# Shaping a minibinder against a Vibrio cholerae EAL domain

The starting design is a 72-residue minibinder that sets three helices against an EAL domain-containing protein from Vibrio cholerae. All structures and binding changes here come from a computer model's assessment of predicted interfaces, not from experiments.

Target sequence: MLIGTCGSNIPLQEKLDNIIPFYQPIVDKCNRVKGYEVLARRREGSSYLGINFSTMTPKEILSIDITMLRKILIDLPFLGELGINILSINLSPELDCPIYQELLLQVLLESKRYCIENWLEVLEFANIDESQKKILNKMIDFGARIACDDFGTLTCNFQRVLDFPYQIIKLDRSLLLKASDDIHAMQMLSGLVEYLQNLNIQTVCEGVESDTHRQIANQLMSEYQQGYIYGMPSLLASVNKPSLI

Starting binder: PPPPPPSFDDDDSDDDIIEEALELRMDWYNGNGDDDDDDFDIEAYYEVFDYAFDRGVLPRVHRLVHELRLAS

Folding the sequences together gives this model.
Amino acid sequence: MLIGTCGSNIPLQEKLDNIIPFYQPIVDKCNRVKGYEVLARRREGSSYLGINFSTMTPKEILSIDITMLRKILIDLPFLGELGINILSINLSPELDCPIYQELLLQVLLESKRYCIENWLEVLEFANIDESQKKILNKMIDFGARIACDDFGTLTCNFQRVLDFPYQIIKLDRSLLLKASDDIHAMQMLSGLVEYLQNLNIQTVCEGVESDTHRQIANQLMSEYQQGYIYGMPSLLASVNKPSLI
Amino acid sequence: PPPPPPSFDDDDSDDDIIEEALELRMDWYNGNGDDDDDDFDIEAYYEVFDYAFDRGVLPRVHRLVHELRLAS
């Protein structure tokens, strides 16, 4: 049975054949792949291109995000067979759509069957109103963890972290780059990670592209890392062929 | 635009959809990633599985794939 009346007969063009999920590894402190972040790519000819959401209408964004949830549901058993425990999903800004919410709940429930924890990534600067907070709290009740994405791209965002119950903070690559060149930036970042850990908030170091960045992330004691040193986003079929250096 | 994906047509049996989806999934396990002669068509894969999703049989397909893997 199709999901709800909002888009219950969503036009077939909202099943976007050229929108393909790509998977980027998330590793733990031992450099073991613990999961993936799923990223939308647009197939154009023989290439897969990143999507520039800033040029799109809300309806176009929603169509992509619904397509992604459907294809994630298709991919979940394969992901489960890989033995990973984390699947991170970029949350749609069109969160109020009932069709999107129902698909997302299906993903959460199906992920539990494969022992996969879902992270729902929200941009640091996203404006989350009270109705959206209620939706996110419902998703938490169904087993999701809410992640703040791109933390550190603006100053003075600490209060926003305290105002919403994020369980994951993804540290933007710019913070790692600064810490690699500046001992005071390293000291500040170490203090931040320790503070978050004392609040039971885990951190992910993004943009780990070199062994130097990996050493910085290890010194910070972040629980997870992500970056091209561990693998670029790739098709699910390519996941068993890691591009480790 | 390309023709629409298979619709909920009374002429299609769920068993036919399940069989096609199983074949594509098992082809992935048995031959995906080989040389040039073993091309995997990702678009055809998602098209069939999207159809299975629309028919409400995706959980059944996934369960059968799992059982076949355990039997091997």

The binder's first helix lies by target Phe78, Glu81, Leu236 and Ala237. Its second runs past target Arg70, Ile74 and Asp75, and its third reaches target Ile74 and Pro77. Each candidate makes substitutions in the binder and is compared with the reference, the best design so far.

## The helices around target Ile74 and Phe78

Binder Tyr46 touches target Ile20, Pro21, Lys71 and Ile74 and hydrogen-bonds to Asp75. What does Tyr46 to Lys do?

Result: The candidate is predicted to bind far worse, with no reliable placement on the target. Lysine could pair with an aspartate, but probably cannot replace the ring's broad packing.

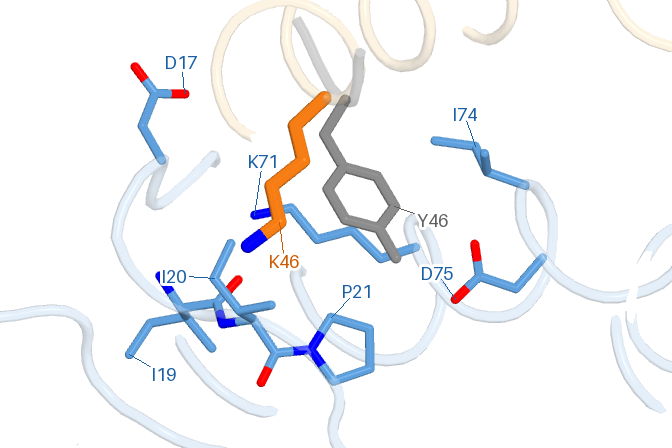
Tyr46 to Lys, overlaid near target Ile20, Pro21 and Asp75, with the old side chain gray, the new one orange and target residues blue. Throughout, dashed lines are the polar contacts of just the one model drawn; the text follows the consensus of the predictions, so the two can differ.

Binder Tyr29 touches target Phe78 and hydrogen-bonds to Glu81, while binder Tyr45 rests on target Ile74. How do Tyr29 to Met and Tyr45 to Phe fare together?

Result: Predicted affinity is about unchanged, and the reference stays. Met29 makes no lasting contact, while Phe45 touches target Ile74 and Phe78. Either both hydroxyls are dispensable or a gain offsets a loss.

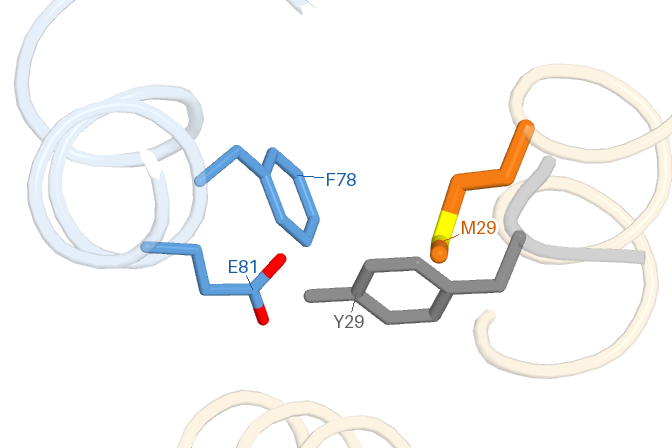
Tyr29 to Met beside target Phe78 and Glu81.

Binder Arg25 leans on target Phe78, and binder Phe49 on target Ile74. What follows from Arg25 to Leu with Phe49 to His?

Result: This is a poorer predicted binder, and its position is uncertain. A more polar ring may suit Ile74 badly, though the lost arginine could matter too.

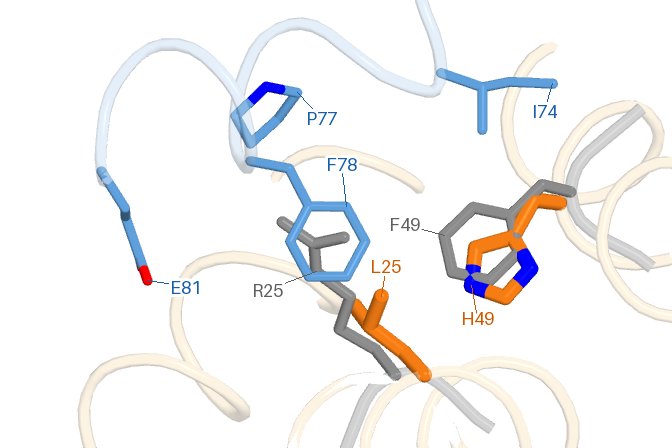
Arg25 to Leu and Phe49 to His near target Ile74 and Phe78.

Binder Tyr45 meets target Ile74, and binder Phe53 meets target Arg70, Leu73 and Leu103. What about Tyr45 to Arg with Phe53 to Ala?

Result: The predicted effect is strongly negative, and no dependable arrangement emerges. Two rings leave largely nonpolar surfaces at once, so either loss could be responsible.

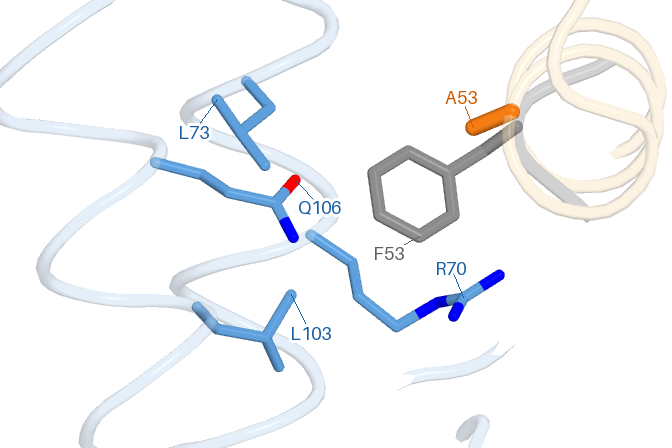
Phe53 to Ala, overlaid near target Arg70, Leu73 and Leu103.

## The binder's N-terminal loop

Binder Pro5 has no regular contact with the target. Does Pro5 to Ile matter?

Result: Predicted binding hardly moves, so the reference stays. Ile5 also stays clear of the target, and the loss of binder Trp28's contact with target Leu236 has no evident cost.

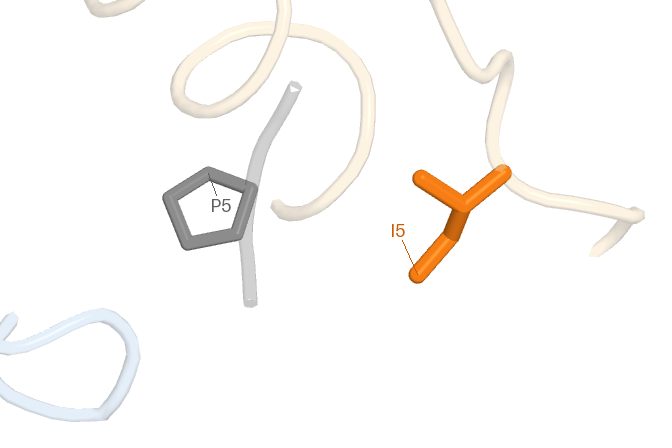
Pro5 to Ile, with no target residue close enough to draw.

## The second helix along target Arg70 and Ile74

Binder Asp50 forms a salt bridge and a backbone hydrogen bond with target Arg70, while binder Phe53 touches target Arg70, Leu73 and Leu103. What comes of Asp50 to Leu with Phe53 to Leu?

Result: Predicted affinity increases, and this candidate becomes the reference. Leu50 lies against target Arg70, Lys71 and Ile74, while Leu53 keeps only Arg70. Binder Asp54 loses its salt bridge to target Lys15. Arginine and lysine have long nonpolar stems, and covering them may outweigh exposed charge pairs, though neither leucine can be credited alone.

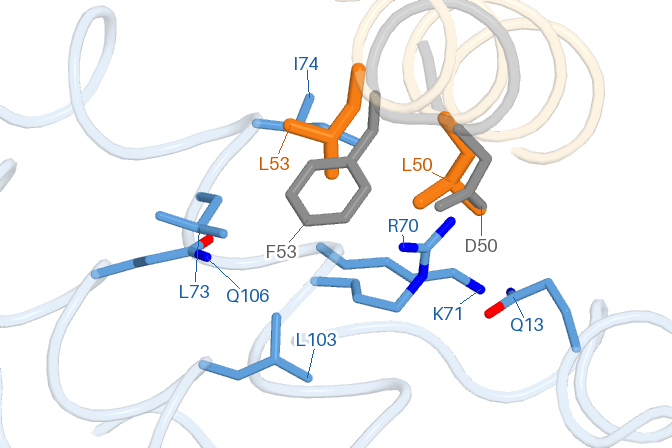
Asp50 to Leu and Phe53 to Leu near target Arg70, Lys71 and Ile74.

Binder Tyr45 still sits on target Ile74. How does Tyr45 to Lys fare alone?

Result: It is expected to reduce affinity sharply, and the model finds no trustworthy fit. Together with the arginine and phenylalanine candidates, this suggests that the position needs a ring and tolerates positive charge poorly.

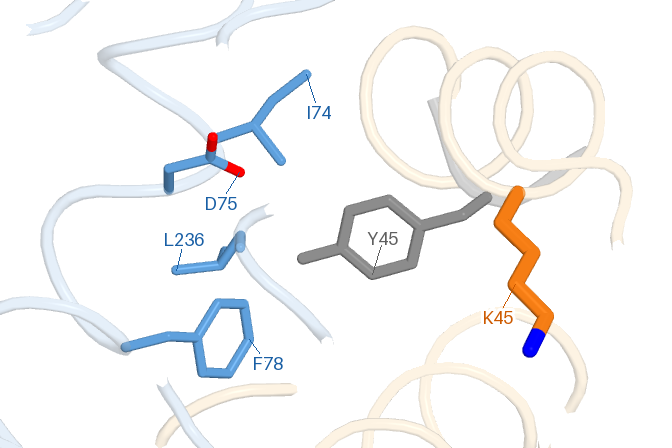
Tyr45 to Lys, overlaid near target Ile74, Phe78 and Leu236.

With binder Tyr45 on target Ile74 and binder Leu53 on target Arg70, what do Tyr45 to Pro and Leu53 to Phe bring?

Result: The candidate is a much poorer predicted binder, without a settled position. The starting design accommodated Phe53, so suspicion falls on proline, which removes the aromatic ring and tends to disrupt helices.

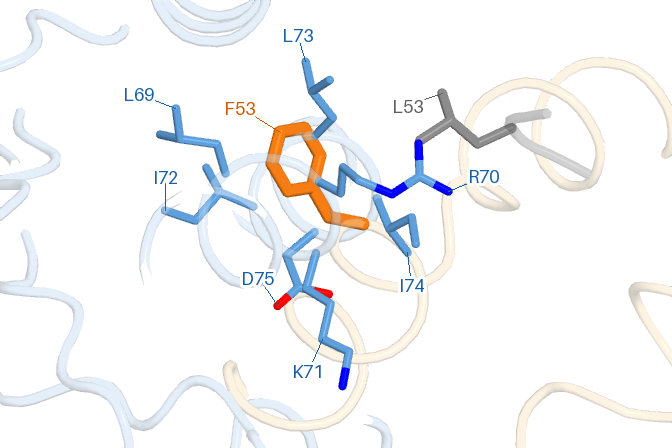
Leu53 to Phe, overlaid near target Arg70, Leu73 and Ile74.

## The first helix and its following loop

Binder Leu22 and Gly31 lie in the first helix, neither in steady contact with the target. What is the effect of Leu22 to Ala with Gly31 to Ala?

Result: The predicted effect is positive, and both substitutions enter the reference. Neither alanine engages the target, so contacts do not explain the gain. Alanine favors helices more than glycine does, which may steady this segment.

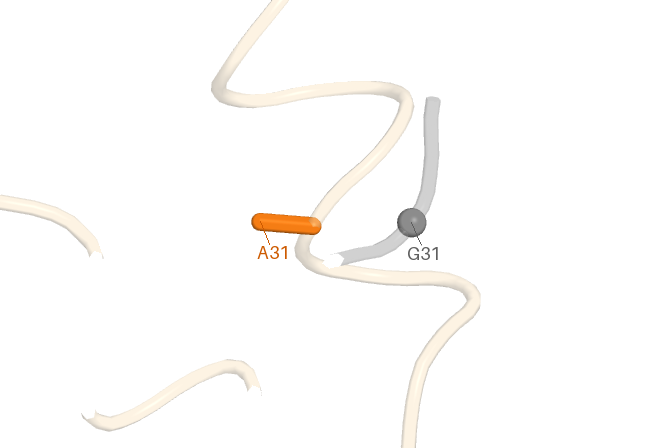
Gly31 to Ala, with no target residue within drawing range.

Binder Trp28 now touches target Leu235, Leu236 and Ala237. What happens with Trp28 to Leu?

Result: The candidate is predicted to bind better and becomes the reference. The binder shifts, and Leu28 meets target Phe78, Leu236 and Ala237. Binder Tyr29 and Asn32 gain contact with Phe78, and binder Arg25 hydrogen-bonds to the backbone of target Ile74. Binder Ile42 and Glu43 give up some contacts. The smaller side chain probably lets the helix settle closer to Phe78.

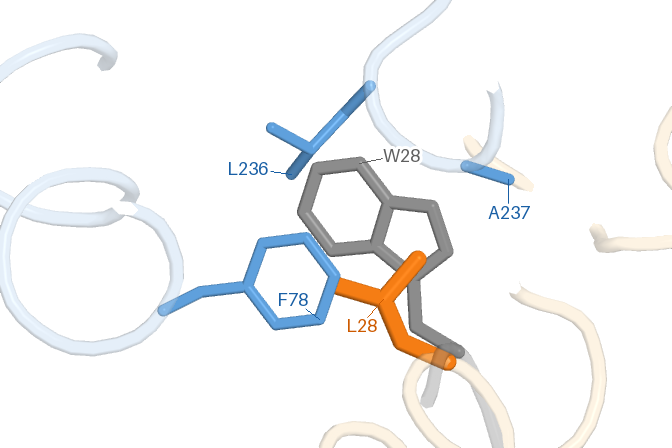
Trp28 to Leu among target Phe78, Leu236 and Ala237.

Binder Asn32, in the loop, touches target Phe78 and hydrogen-bonds to the backbone of Ala237 and Val239. How does Asn32 to Tyr fare?

Result: Predicted affinity decreases steeply. Tyr32 holds no stable contact and the binder moves, separating its Arg25, Asp37 and Tyr45 from target Phe78, Ala237 and Leu236, respectively. Asparagine's compact amide apparently meets the target backbone in a way a bulky ring cannot.

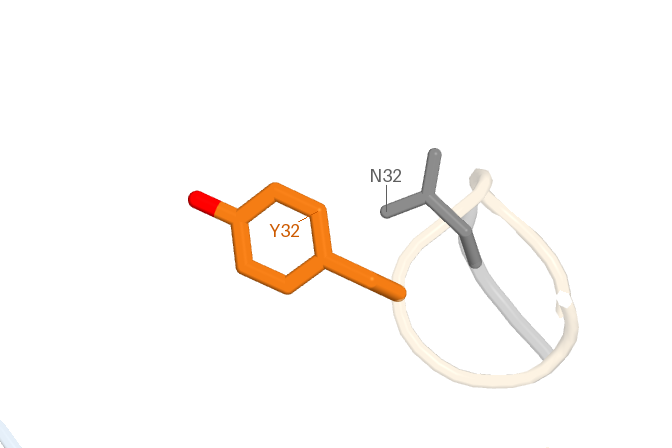
Asn32 to Tyr, with no target residue near enough to show.

Binder Asn32 has those same backbone bonds, while binder Ser72, the last residue, has no steady partner. What about Asn32 to Tyr with Ser72 to Gln?

Result: This candidate is predicted to bind far worse. Neither new residue engages the target, and the shifted binder loses the contact between its His62 and target Pro77. Tyr32 alone seems enough to explain the drop.

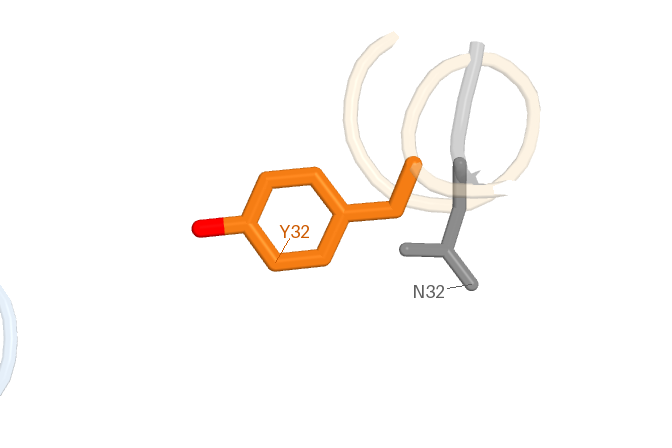
Asn32 to Tyr, without any target residue close enough to appear.

Binder Tyr45 now touches target Ile74 and Leu236, while binder Asn32 bonds to target Ala237 and Val239. What does Asn32 to Tyr with Tyr45 to Phe do?

Result: The predicted effect is strongly negative, with no reliable placement. Phe45 appeared earlier in a neutral candidate, so Tyr32 is the likelier cause.

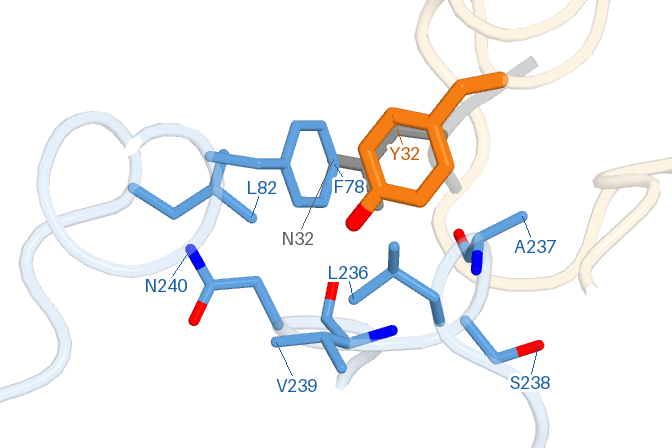
Asn32 to Tyr, overlaid near target Phe78, Ala237 and Val239.

Binder Tyr29 touches target Phe78 and Glu81, and binder Asn32 shares Phe78. How do Tyr29 to His and Asn32 to Tyr fare?

Result: The pair is expected to reduce affinity greatly, and the binder's position is unresolved. Tyr32 already carries a large penalty, so little can be learned about histidine.

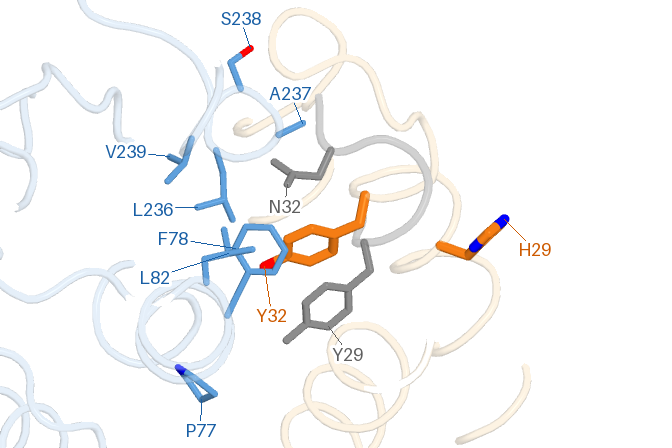
Tyr29 to His and Asn32 to Tyr, overlaid near target Phe78 and Ala237.

Binder Leu28 touches target Phe78, Leu236 and Ala237, beside binder Tyr29 on target Phe78 and Glu81. What follows from Leu28 to Met with Tyr29 to Trp?

Result: The candidate is predicted to bind worse. Both positions keep their partners, Trp29 adds target Leu82, and binder Arg69 gains packing on target Glu81, but binder Tyr45 loses target Leu236. The extra reach may come with a poorer fit, though the contacts give no clear cause.

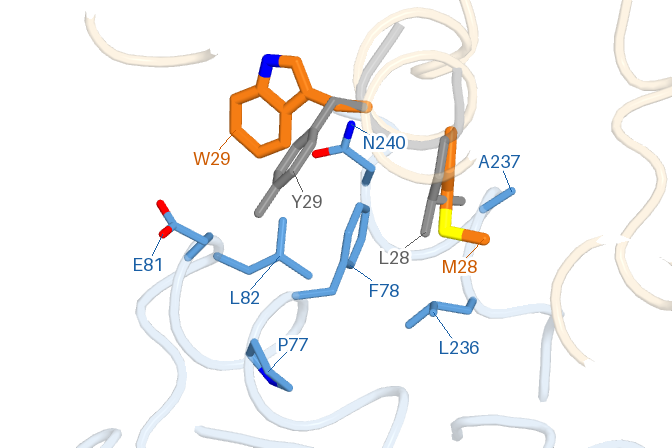
Leu28 to Met and Tyr29 to Trp near target Phe78, Leu82 and Leu236.

## The second helix near target Arg43

Binder Glu43 forms a salt bridge with target Arg43, and binder Phe49 rests on target Ile74. What do Glu43 to Met and Phe49 to Ile do?

Result: Predicted affinity decreases. Met43 touches target Asn18, Ile20 and Arg43 but cannot pair charges. Ile49 keeps Ile74, and although binder Leu50 and Leu53 gain contacts, binder Arg25 loses target Phe78. The missing salt bridge or the missing ring could account for the decline.

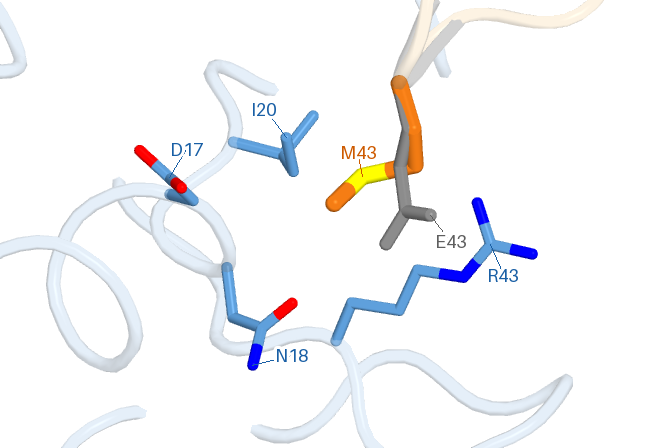
Glu43 to Met beside target Asn18, Ile20 and Arg43.

## What the target favors

The best design is the Trp28 to Leu candidate, which also carries Leu22 to Ala, Gly31 to Ala, Asp50 to Leu and Phe53 to Leu. It is predicted to bind far better than the start, with a confidently modelled interface.

Final binder: PPPPPPSFDDDDSDDDIIEEAAELRMDLYNANGDDDDDDFDIEAYYEVFLYALDRGVLPRVHRLVHELRLAS

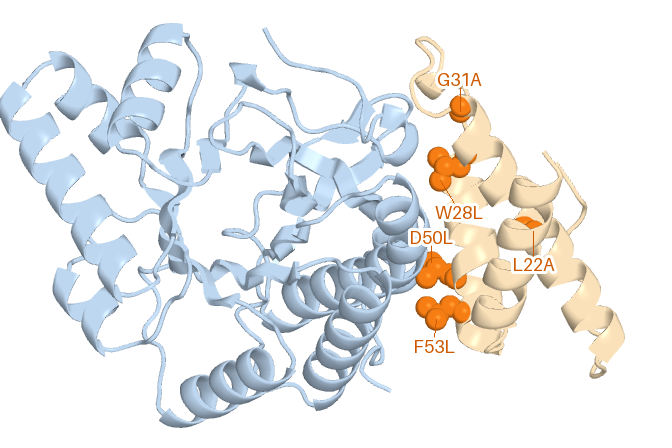
The final complex, with the target pale blue, the binder pale orange and side chains differing from the start as orange spheres.

The predictions favor nonpolar coverage of target Ile74 and Phe78. On the binder, that means aromatic rings at 45 and 46, probably also at 49, and leucine over tryptophan at 28. Leucines at 50 and 53 are favored as a pair along target Arg70, as are alanines at 22 and 31 away from the interface.

Binder position 32 calls for asparagine's small amide against the backbone of target Ala237 and Val239. Binder Tyr46 also hydrogen-bonds to target Asp75, and binder Glu43, Asp54 and Arg69 pair with target Arg43, Arg70 and Glu81, although those bonds are not tested individually.

The predictions argue most clearly against lysine at binder 45 or 46 and tyrosine at 32. From combined substitutions, they also caution against arginine or proline at 45 and against extra bulk at 28 and 29.